Building a nanobody for the chloroplast ATP synthase delta chain, one edit at a time

The target is the delta chain of the chloroplast ATP synthase from a green alga, part of the enzyme that makes ATP in photosynthesis. The binder is a nanobody, a single antibody domain that grips mainly through three loops, CDR1 to CDR3. Residues are numbered straight along each chain shown.

Target sequence: MLAAKSIAGPRAFKASAVRAAPKAGRRTVVVMARKNEVSESYAKALVELADEKGKLEAVHADVDAVAGLMKENAKLSALIMNPVVESDKKRAVLAKIAKEAGFQQYTINWLNLLVEKDRLSLVPEICECFEDLYCQMTDTQVATLRSAVKLEQEQQFLIAKKLQELTGSKNIKLKPVIDSSLIAGFVVEYGSSQIDLSVRGQIERVADQLTKEMTAKLS

Starting nanobody: QVQLVESGGGLVQAGGSLRLSCAASESISGRTIMGWFRQAPGPEREFVATINSRTGSTYYRNSVKGRFTISRDNAKNTVYLQMNNMKPEDTAVYYCAAAIYISGTSGYYFFYWGQGTQVTVSS

A model of the two together, with the target as the first chain:
């Protein structure tokens, strides 16, 4: 087990505990697979075009802005997803947003295609697919950083760099999440693995060691 | 894809000055924090300075406050680290880094790192 000075370092592992989604593959997976096929197709078309034209990062920022607006603006989300609203009205609203945000023309064309094909209800899923493809194309490791309290930005940089070194990826996509049940410290979850440097995890490891020692003596 | 390239490293006498540059290969939009980190001989990498590209707010490791200044030129997609009154303990490989906040996909940070530039301070 490795420890950092202000943040405990990575340690040898809890492989079975790290299979973080043992119940994945239920009804949700079936629904995602069908939607993912159509949504993946629209996302893939945009990702590949953006990459070919050397605009991948700019289009990625546009897609993120669309996803954010859909989450944060209930009126906009309701209007765009409502099949009764005329396509011309949807295009006009999207055109205004694109102009104000300064979207790439490739993003604008892609949004108009979604209006034309009546696929705007899939936008949240398409944006998620875009992000996944973006991470694959850019060799980006996705991880979650759970911490008992908000970590300072410089600490997050150091954790991300260590994770990059451990995984060998070019880039890191990190989601910071507050989880007070950790008591102190942090947990990094990536793929099927985790690095648990929390006080909760230390307590659990000590309890496990005592159990093994007691079992071995009683055997 | 974002690439960060450092320059300006080298050898300097104690008390001297160096200026590091970090150019980003593409314009980075949105909420971006850029900074410098360093790794001395030994296992630990440490924070040096950060700057918020939107607001210009800066933050420094205590041991470099008053001696180092981080600044940016958004038009050139470049961040600078001006290092004055350098000390032998400042000897390290200096890394440029960037964090780009992506809020619409559930609040993720994308972290990018440069390859590093050697800075050596002779006593």
């Amino acid at each position: 087990m490795l420890a950092a000075k202000s943040i405990a370092g990575p340690r040898a592992f809890k492989a079975s505990a790290v299979r973080a989604a043992p119940k994945a593959g239920r009804r949700t997976v079936v629904v995602m697979a069908r939607k993912n096929e159509v949504s993946e197709s629209y996302a893939k078309a945009l990702v590949e075009l953006a990459d070919e034209k050397g605009k991948l990062e700019a289009v990625h920022a546009d897609v993120d802005a669309v996803a954010g607006l859909m989450k944060e603006n209930a009126k906009l989300s309701a209007l765009i997803m409502n099949p009764v609203v005329e396509s011309d009205k949807k295009r006009a609203v999207l055109a205004k947003i694109a102009k104000e945000a300064g979207f790439q023309q490739y993003t604008i064309n892609w949004l108009n295609l979604l209006v034309e094909k009546d696929r705007l209800s899939l936008v949240p899923e398409i944006c998620e697919c875009f992000e996944d493809l973006y991470c694959q194309m850019t060799d980006t490791q996705v991880a979650t950083l759970r911490s008992a309290v908000k970590l300072e930005q410089e600490q997050q940089f150091l954790i991300a760099k260590k994770l990059q070194e451990l995984t060998g990826s070019k880039n890191i996509k990190l989601k910071p999440v507050i989880d007070s049940s950790l008591i102190a410290g942090f947990v990094v979850e990536y793929g099927s693995s985790q690095i648990d440097l929390s006080v909760r995890g230390q307590i659990e490891r000590v309890a496990d060691q005592l159990t093994k020692e007691m079992t071995a003596k009683l055997s | 894809q974002v690439q960060l390239v450092e320059s300006g490293g080298g050898l300097v006498q104690a008390g001297g000055s160096l200026r590091l540059s970090c150019a980003a290969s593409e314009s980075i939009s949105g909420r971006t924090i850029m900074g410098w980190f360093r790794q001395a001989p030994g296992p630990e990498r440490e924070f040096v300075a950060t700057i918020n590209s939107r607001t210009g707010s800066t933050y420094y490791r205590n041991s470099v406050k008053g001696r180092f200044t981080i600044s940016r030129d958004n038009a050139k997609n470049t961040v600078y680290l001006q290092m004055n009154n350098m000390k032998p303990e400042d000897t390290a490989v200096y890394y440029c880094a960037a964090a780009i906040y992506i809020s619409g996909t559930s609040g993720y940070y994308f972290f990018y790192w440069g390859q590093g530039t050697q800075v050596t301070v002779s006593s």

Every structure here is modelled, and every verdict on binding is a computed judgement of how the modelled interface looks, not a measurement.

In the starting model, CDR3 does most of the work. Binder Phe111 sits on target Gln156, Phe157, Ala160 and Leu174, while its backbone pairs with target Ile172. Nearby, binder Phe110 covers target His60, Glu131, Tyr134 and Lys173. Binder Ile33 in CDR1 and Ala97 in CDR3 also touch target Phe157, and framework Arg45 forms a salt bridge with target Glu165. This design is the first template; an edit replaces it only if the prediction improves.

What happens if three CDR3 residues change together: Ile102→Ser, Tyr109→Pro and Phe110→Glu? Ile102 packs against target Asp64, Tyr109 against target Pro176, and Phe110 over its broad patch. Predicted affinity is essentially unchanged, so the template stays. Glu110 hydrogen-bonds to target Thr140, and binder Tyr101 and Ser103 gain hydrogen bonds to target Gln153 and Asp64. These polar contacts may offset the lost packing, though the three edits can't be separated.

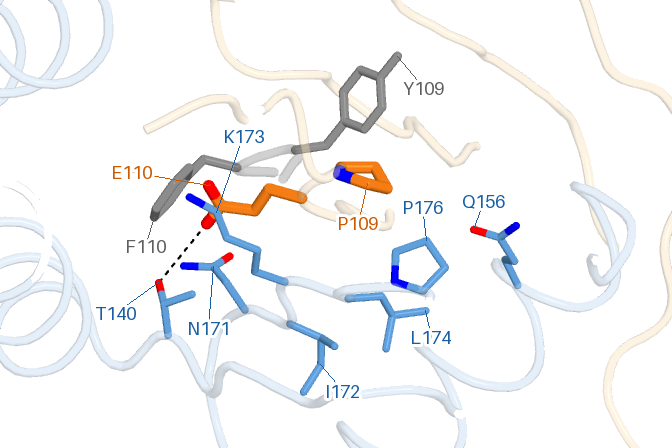
Tyr109→Pro and Phe110→Glu, with the old side chains gray, the new ones orange, and target residues including Thr140, Asn171 and Leu174 blue. The close-ups each come from a single predicted structure, whose polar contacts are dashed; the text goes by what most predictions agree on, which may be fewer bonds.

Does CDR1 notice a slightly smaller side chain, Ile33→Val? Ile33 rests on target Gln153 and Phe157. The score barely separates the two designs, and the template is kept. Val33 touches the same two residues, probably because it is just as greasy and only a little shorter.

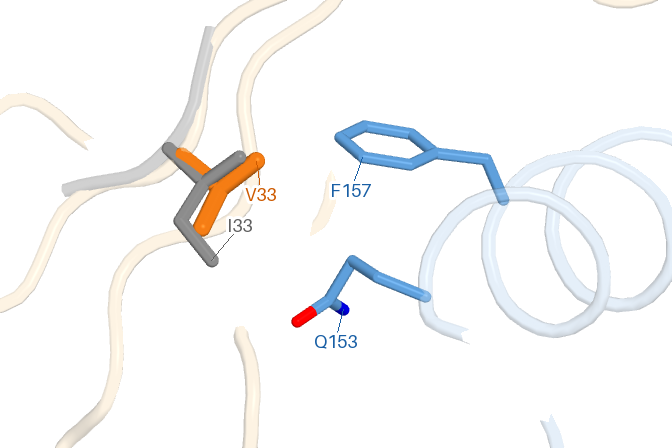
Ile33→Val beside target Gln153 and Phe157.

How does CDR3 respond to Gly107→Leu with Phe111→His? Gly107 only grazes target Leu174, Lys175 and Pro176; Phe111 is the central aromatic described above. The edited design is far inferior by the score, and the template holds. The binder shifts in the model: His111 now meets target Tyr134 and Asn171, and framework contacts near target Glu57 vanish. Histidine is more polar than phenylalanine and may suit the greasy site poorly, but Leu107 could share the blame.

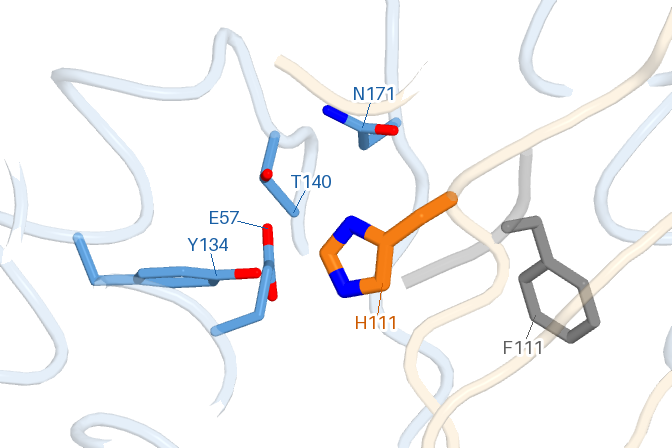
Phe111→His, with the old binder laid onto the new pose, near target Tyr134, Thr140 and Asn171.

Can a positive charge replace the ring in Phe110→Lys? Phe110 spreads over target His60, Glu131, Tyr134, Cys135, Thr140 and Lys173. Predicted affinity falls sharply, so this edit is dropped. Lys110 does gain a salt bridge with target Glu57 and a hydrogen bond to target Tyr134, but binder Gln1, Val2 and Glu26 lose their packing. One plausible cost is bringing a positive charge towards a strand that already carries target Lys173 and Lys175.

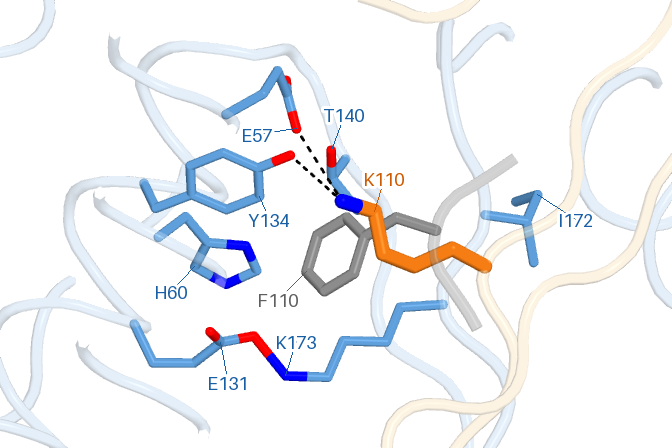
Phe110→Lys among target Glu57, Glu131, Tyr134 and Lys173.

What about a negative charge close by, with Tyr108→Asp? Tyr108 lies along target Lys173, Leu174 and Lys175. Predicted affinity rises, and Asp108 joins the template. It forms a salt bridge with target Lys173 and still touches Lys175, while binder Tyr109 leaves target Pro176. Opposite charges attract, which likely explains the gain.

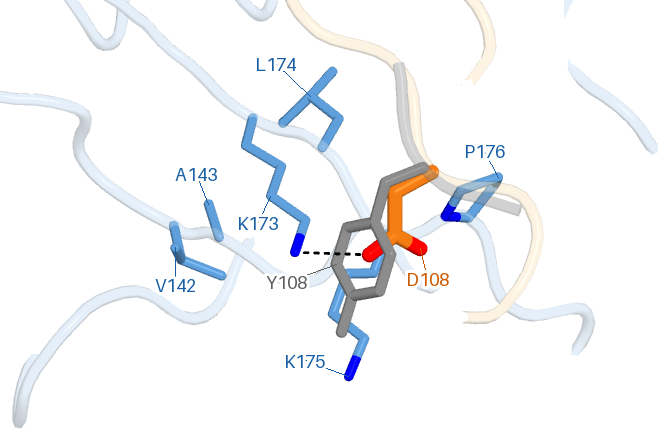
Tyr108→Asp facing target Lys173, Leu174 and Lys175.

Is the ring needed at the end of CDR3, or will Tyr112→Lys do? In the current template, Tyr112 packs on target Asn171. By the score it is a tie, and the template stays put. Lys112 keeps that packing and adds a hydrogen bond to Asn171, while binder Arg45 loses contact with target Leu158. A long polar chain seems able to serve a polar neighbor about as well as tyrosine.

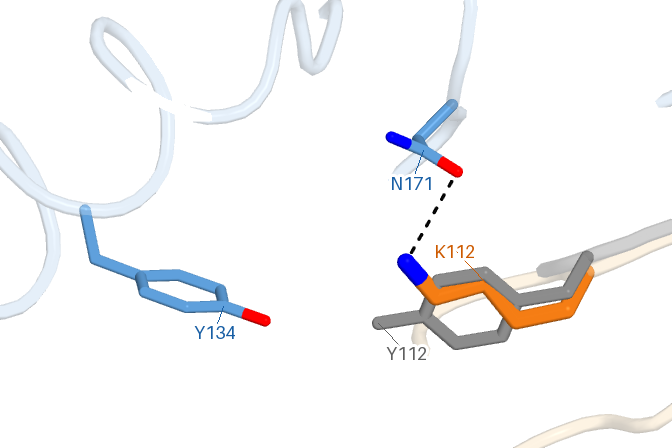
Tyr112→Lys next to target Tyr134 and Asn171.

The next round pairs Ile100→Arg with Thr105→Ser: what do they do together? Ile100 has no steady contact with the target, and Thr105 merely brushes target Asp64 and Glu131. The pair is superior by the score, and both edits enter the template. Arg100 hydrogen-bonds to target His60, the backbone of Ser105 bonds to target Lys71, and binder Ser103 gains a hydrogen bond to target Asp64. The added polar contacts may explain the gain, but not which edit matters more.

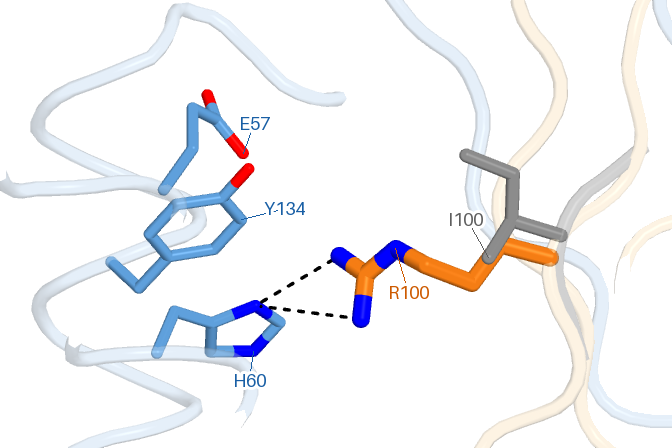
Ile100→Arg near target Glu57, His60 and Tyr134.

Can two neighboring rings both shrink, with Tyr109→Thr and Phe110→Thr? Tyr109 packs on target Gln153 and pairs through its backbone with target Leu174; Phe110 still covers its wide patch. Predicted affinity hardly moves, and the template is retained. Thr109 keeps the backbone pairing and Thr110 makes only light contact. Asp108 picks up a salt bridge with target Lys175, which may help balance the lost packing.

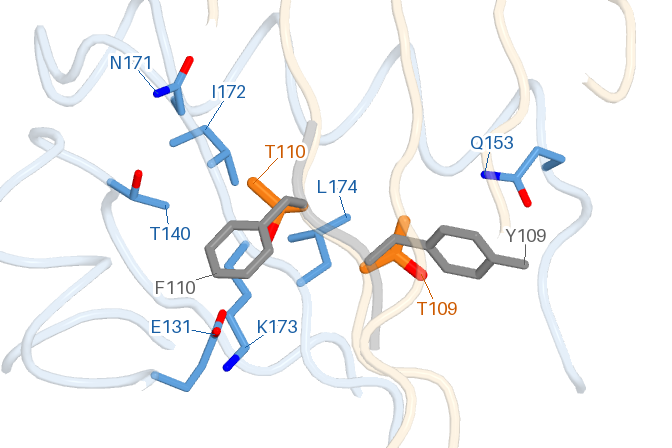
Tyr109→Thr and Phe110→Thr near target Gln153, Lys173 and Leu174.

What if the residues around target Phe157 grow, through Ile33→Arg and Ala97→Phe? Both original side chains touch Phe157, and Ile33 also touches target Gln153. Predicted affinity is far lower, and neither edit is kept. The pose shifts, Arg33 loses Phe157, and binder Phe37 slides from target Leu158 to Lys161. Extra bulk in a packed spot is a likely cause, though this round cannot say which residue does the damage.

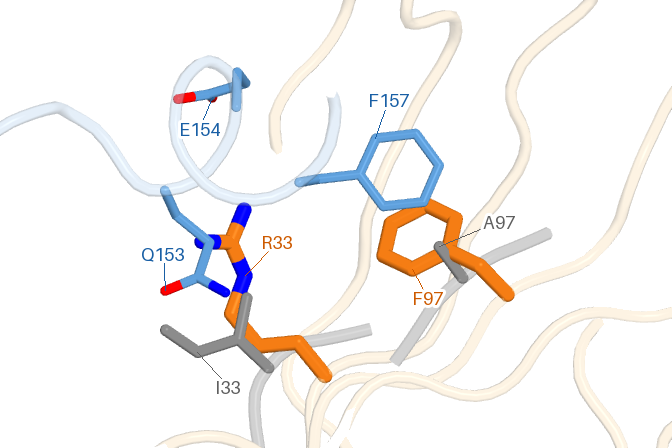
Ile33→Arg and Ala97→Phe around target Gln153, Glu154 and Phe157.

How much does one small hydroxyl matter in Ser103→Gly? Ser103 hydrogen-bonds to target Asp64 through both its side chain and its backbone. The edited design is inferior by the score, and serine stays. Gly103 only skims Asp64, with both hydrogen bonds gone; binder Ile102 packs there instead. Losing that polar anchor is the likely reason.

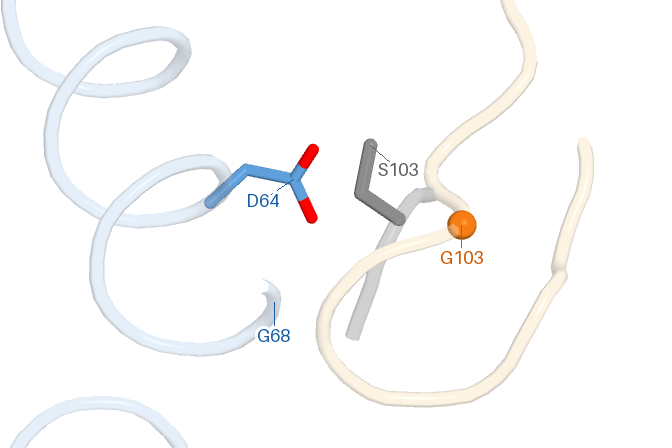
Ser103→Gly beside target Asp64 and Gly68.

Would a larger aromatic suit the central site, in Phe111→Trp alongside Gly107→Lys? Phe111 packs on target Gln156, Phe157, Ala160 and Leu174; Gly107 just reaches target Pro176. The score drops a long way, and the template survives. Trp111 keeps its backbone pairing with target Ile172 and much of its packing, but loses Leu174, and binder Ser103 and Gly104 lose hydrogen bonds to target Asp64. Tryptophan may be too big here, though Lys107 may also contribute.

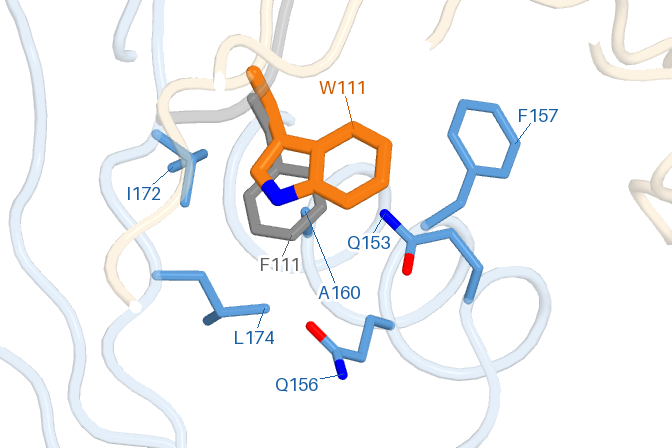
Phe111→Trp against target Gln153, Gln156, Phe157 and Leu174.

What does position 107 do by itself, in Gly107→Tyr? The glycine lies at the edge, lightly touching target Pro176. Predicted affinity is lower, and glycine remains. Tyr107 makes no better contact with Pro176, and the small gains elsewhere, at binder Gln1 and Ile102, do not account for the drop. The contacts leave this one unexplained.

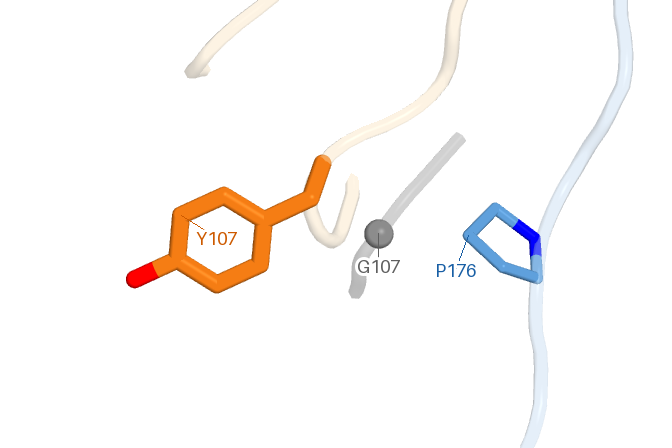
Gly107→Tyr near target Pro176.

Now three edits at once: what do Ile102→Ser, Phe110→Thr and Phe111→Tyr add up to? Ile102 grazes target Asp64 and Glu131, Phe110 covers its broad patch, and Phe111 fills the central site. Predicted affinity is higher, and all three are carried forward. Tyr111 preserves the packing and the backbone pairing of Phe111 while adding hydrogen bonds to target Gln153 and Gln156. Those bonds are the likeliest source of the gain, though the edits were not tested apart.

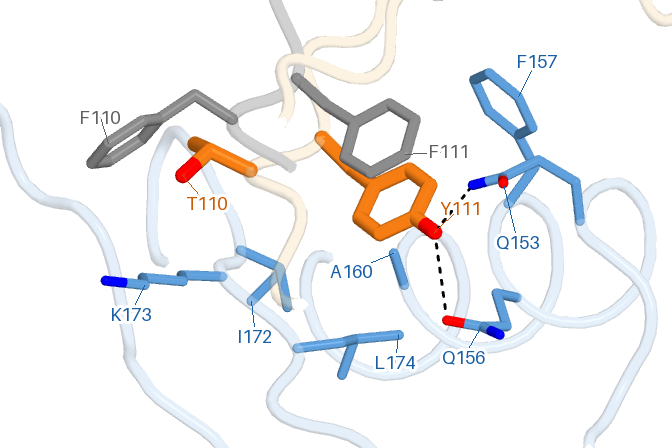
Phe111→Tyr and Phe110→Thr, with target Gln153, Gln156, Phe157 and Lys173.

Does the loop accept Gly104→Thr, Asp108→Val and Thr110→Ala? Gly104 and Thr110 make only light contacts, while Asp108 packs on target Lys173 and Lys175. The result is far inferior by the score, so the template is unchanged. Val108 pairs through its backbone with target Leu174, but binder Arg45 loses its salt bridge with target Glu165 and Tyr109 leaves target Gln153. Removing the negative charge beside two lysines may hurt, but the blame can't be divided.

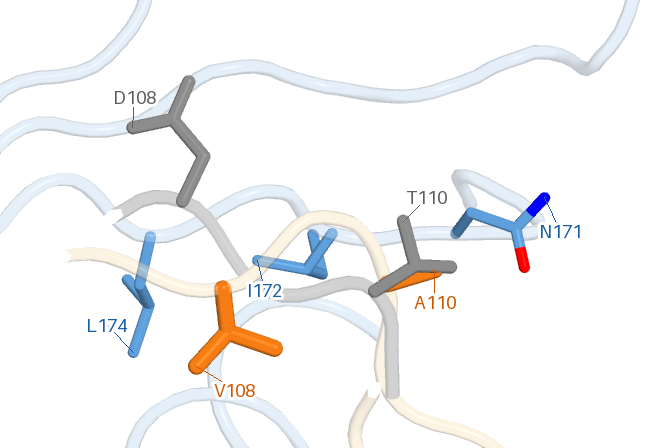
Asp108→Val and Thr110→Ala, with the old binder laid onto the new pose, near target Asn171, Ile172 and Leu174.

Can tyrosine return in Asp108→Tyr, with Tyr109→Thr beside it? Asp108 touches target Lys173 and Lys175; Tyr109 packs on target Gln153 and pairs with Leu174. The prediction calls it even, and the template stands. Tyr108 packs more widely, reaching target Val142 and Leu174, while binder Arg100 and Ser103 lose hydrogen bonds to target His60 and Asp64. Wider packing may compensate for the lost charge and polar contacts.

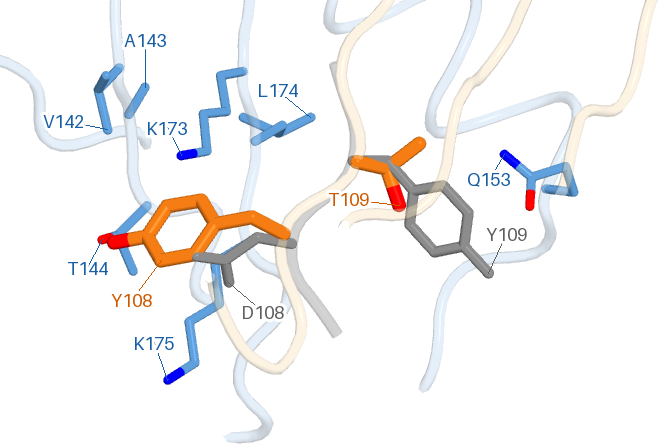
Asp108→Tyr and Tyr109→Thr near target Val142, Gln153, Lys173 and Lys175.

What do two greasier choices bring, Ala97→Phe and Ser102→Leu? Ala97 packs on target Phe157, and Ser102 lightly touches target Asp64, Glu131 and Lys173. Predicted affinity drops steeply, and both are rejected. Leu102 gains packing on target His60, Ala61 and Asp64, yet Ser103 loses its side-chain hydrogen bond to Asp64, and binder Phe37 and Arg45 lose target Leu158. Phe97 may crowd the framework's footing, but Leu102 is not cleared.

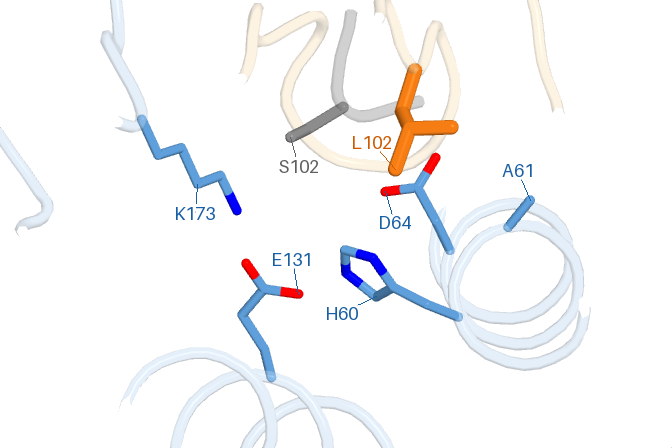
Ser102→Leu near target His60, Ala61, Asp64 and Glu131.

And position 97 on its own, with Ala97→Trp? The small alanine sits against target Phe157. The edited design is inferior by a wide margin, and alanine is kept. Trp97 still packs on Phe157, but binder Ile33 loses that residue, and Phe37 and Arg45 lose target Leu158. The large ring probably displaces its neighbors.

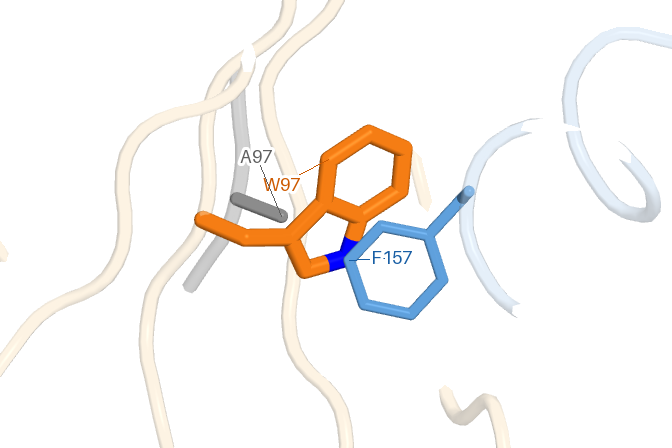
Ala97→Trp against target Phe157.

The best design therefore carries Ile100→Arg, Ile102→Ser, Thr105→Ser, Tyr108→Asp, Phe110→Thr and Phe111→Tyr, and its predicted affinity is far higher than that of the start.

Final nanobody: QVQLVESGGGLVQAGGSLRLSCAASESISGRTIMGWFRQAPGPEREFVATINSRTGSTYYRNSVKGRFTISRDNAKNTVYLQMNNMKPEDTAVYYCAAARYSSGSSGDYTYYWGQGTQVTVSS

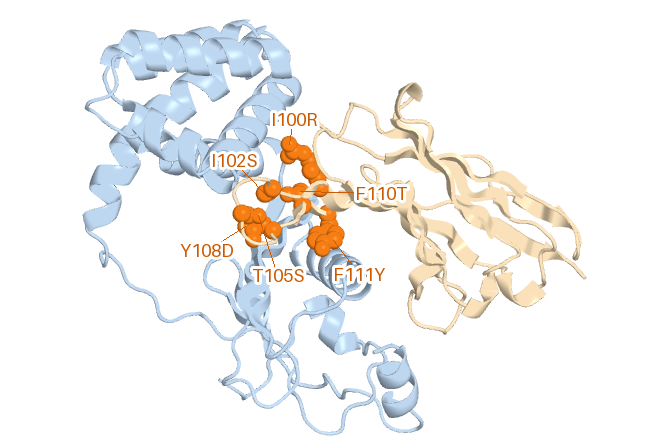
The whole final complex, target pale blue and binder pale orange, with the side chains that differ from the start as orange spheres.

What does this target want from a binder? The predictions favor an aromatic residue at 111 that can also hydrogen-bond: tyrosine reaches target Gln153 and Gln156 while packing on Phe157. Histidine and tryptophan fare badly there, though each came with a change at 107. Keep 97 small, since tryptophan alone is costly and both phenylalanine combinations fail. At 33, isoleucine or valine serves equally well; arginine is doubtful.

Keep Ser103 for target Asp64 and glycine at 107. Facing target Lys173 and Lys175, Asp108 helps when first introduced, yet tyrosine matches it later alongside Thr109, so the charge is useful rather than essential. Position 110 tolerates threonine or glutamate in combinations, but lysine alone is a clear liability. Arg100 and Ser105 help as a pair, through target His60 and Lys71. Above all, avoid bulk near target Phe157 and added positive charge at 110.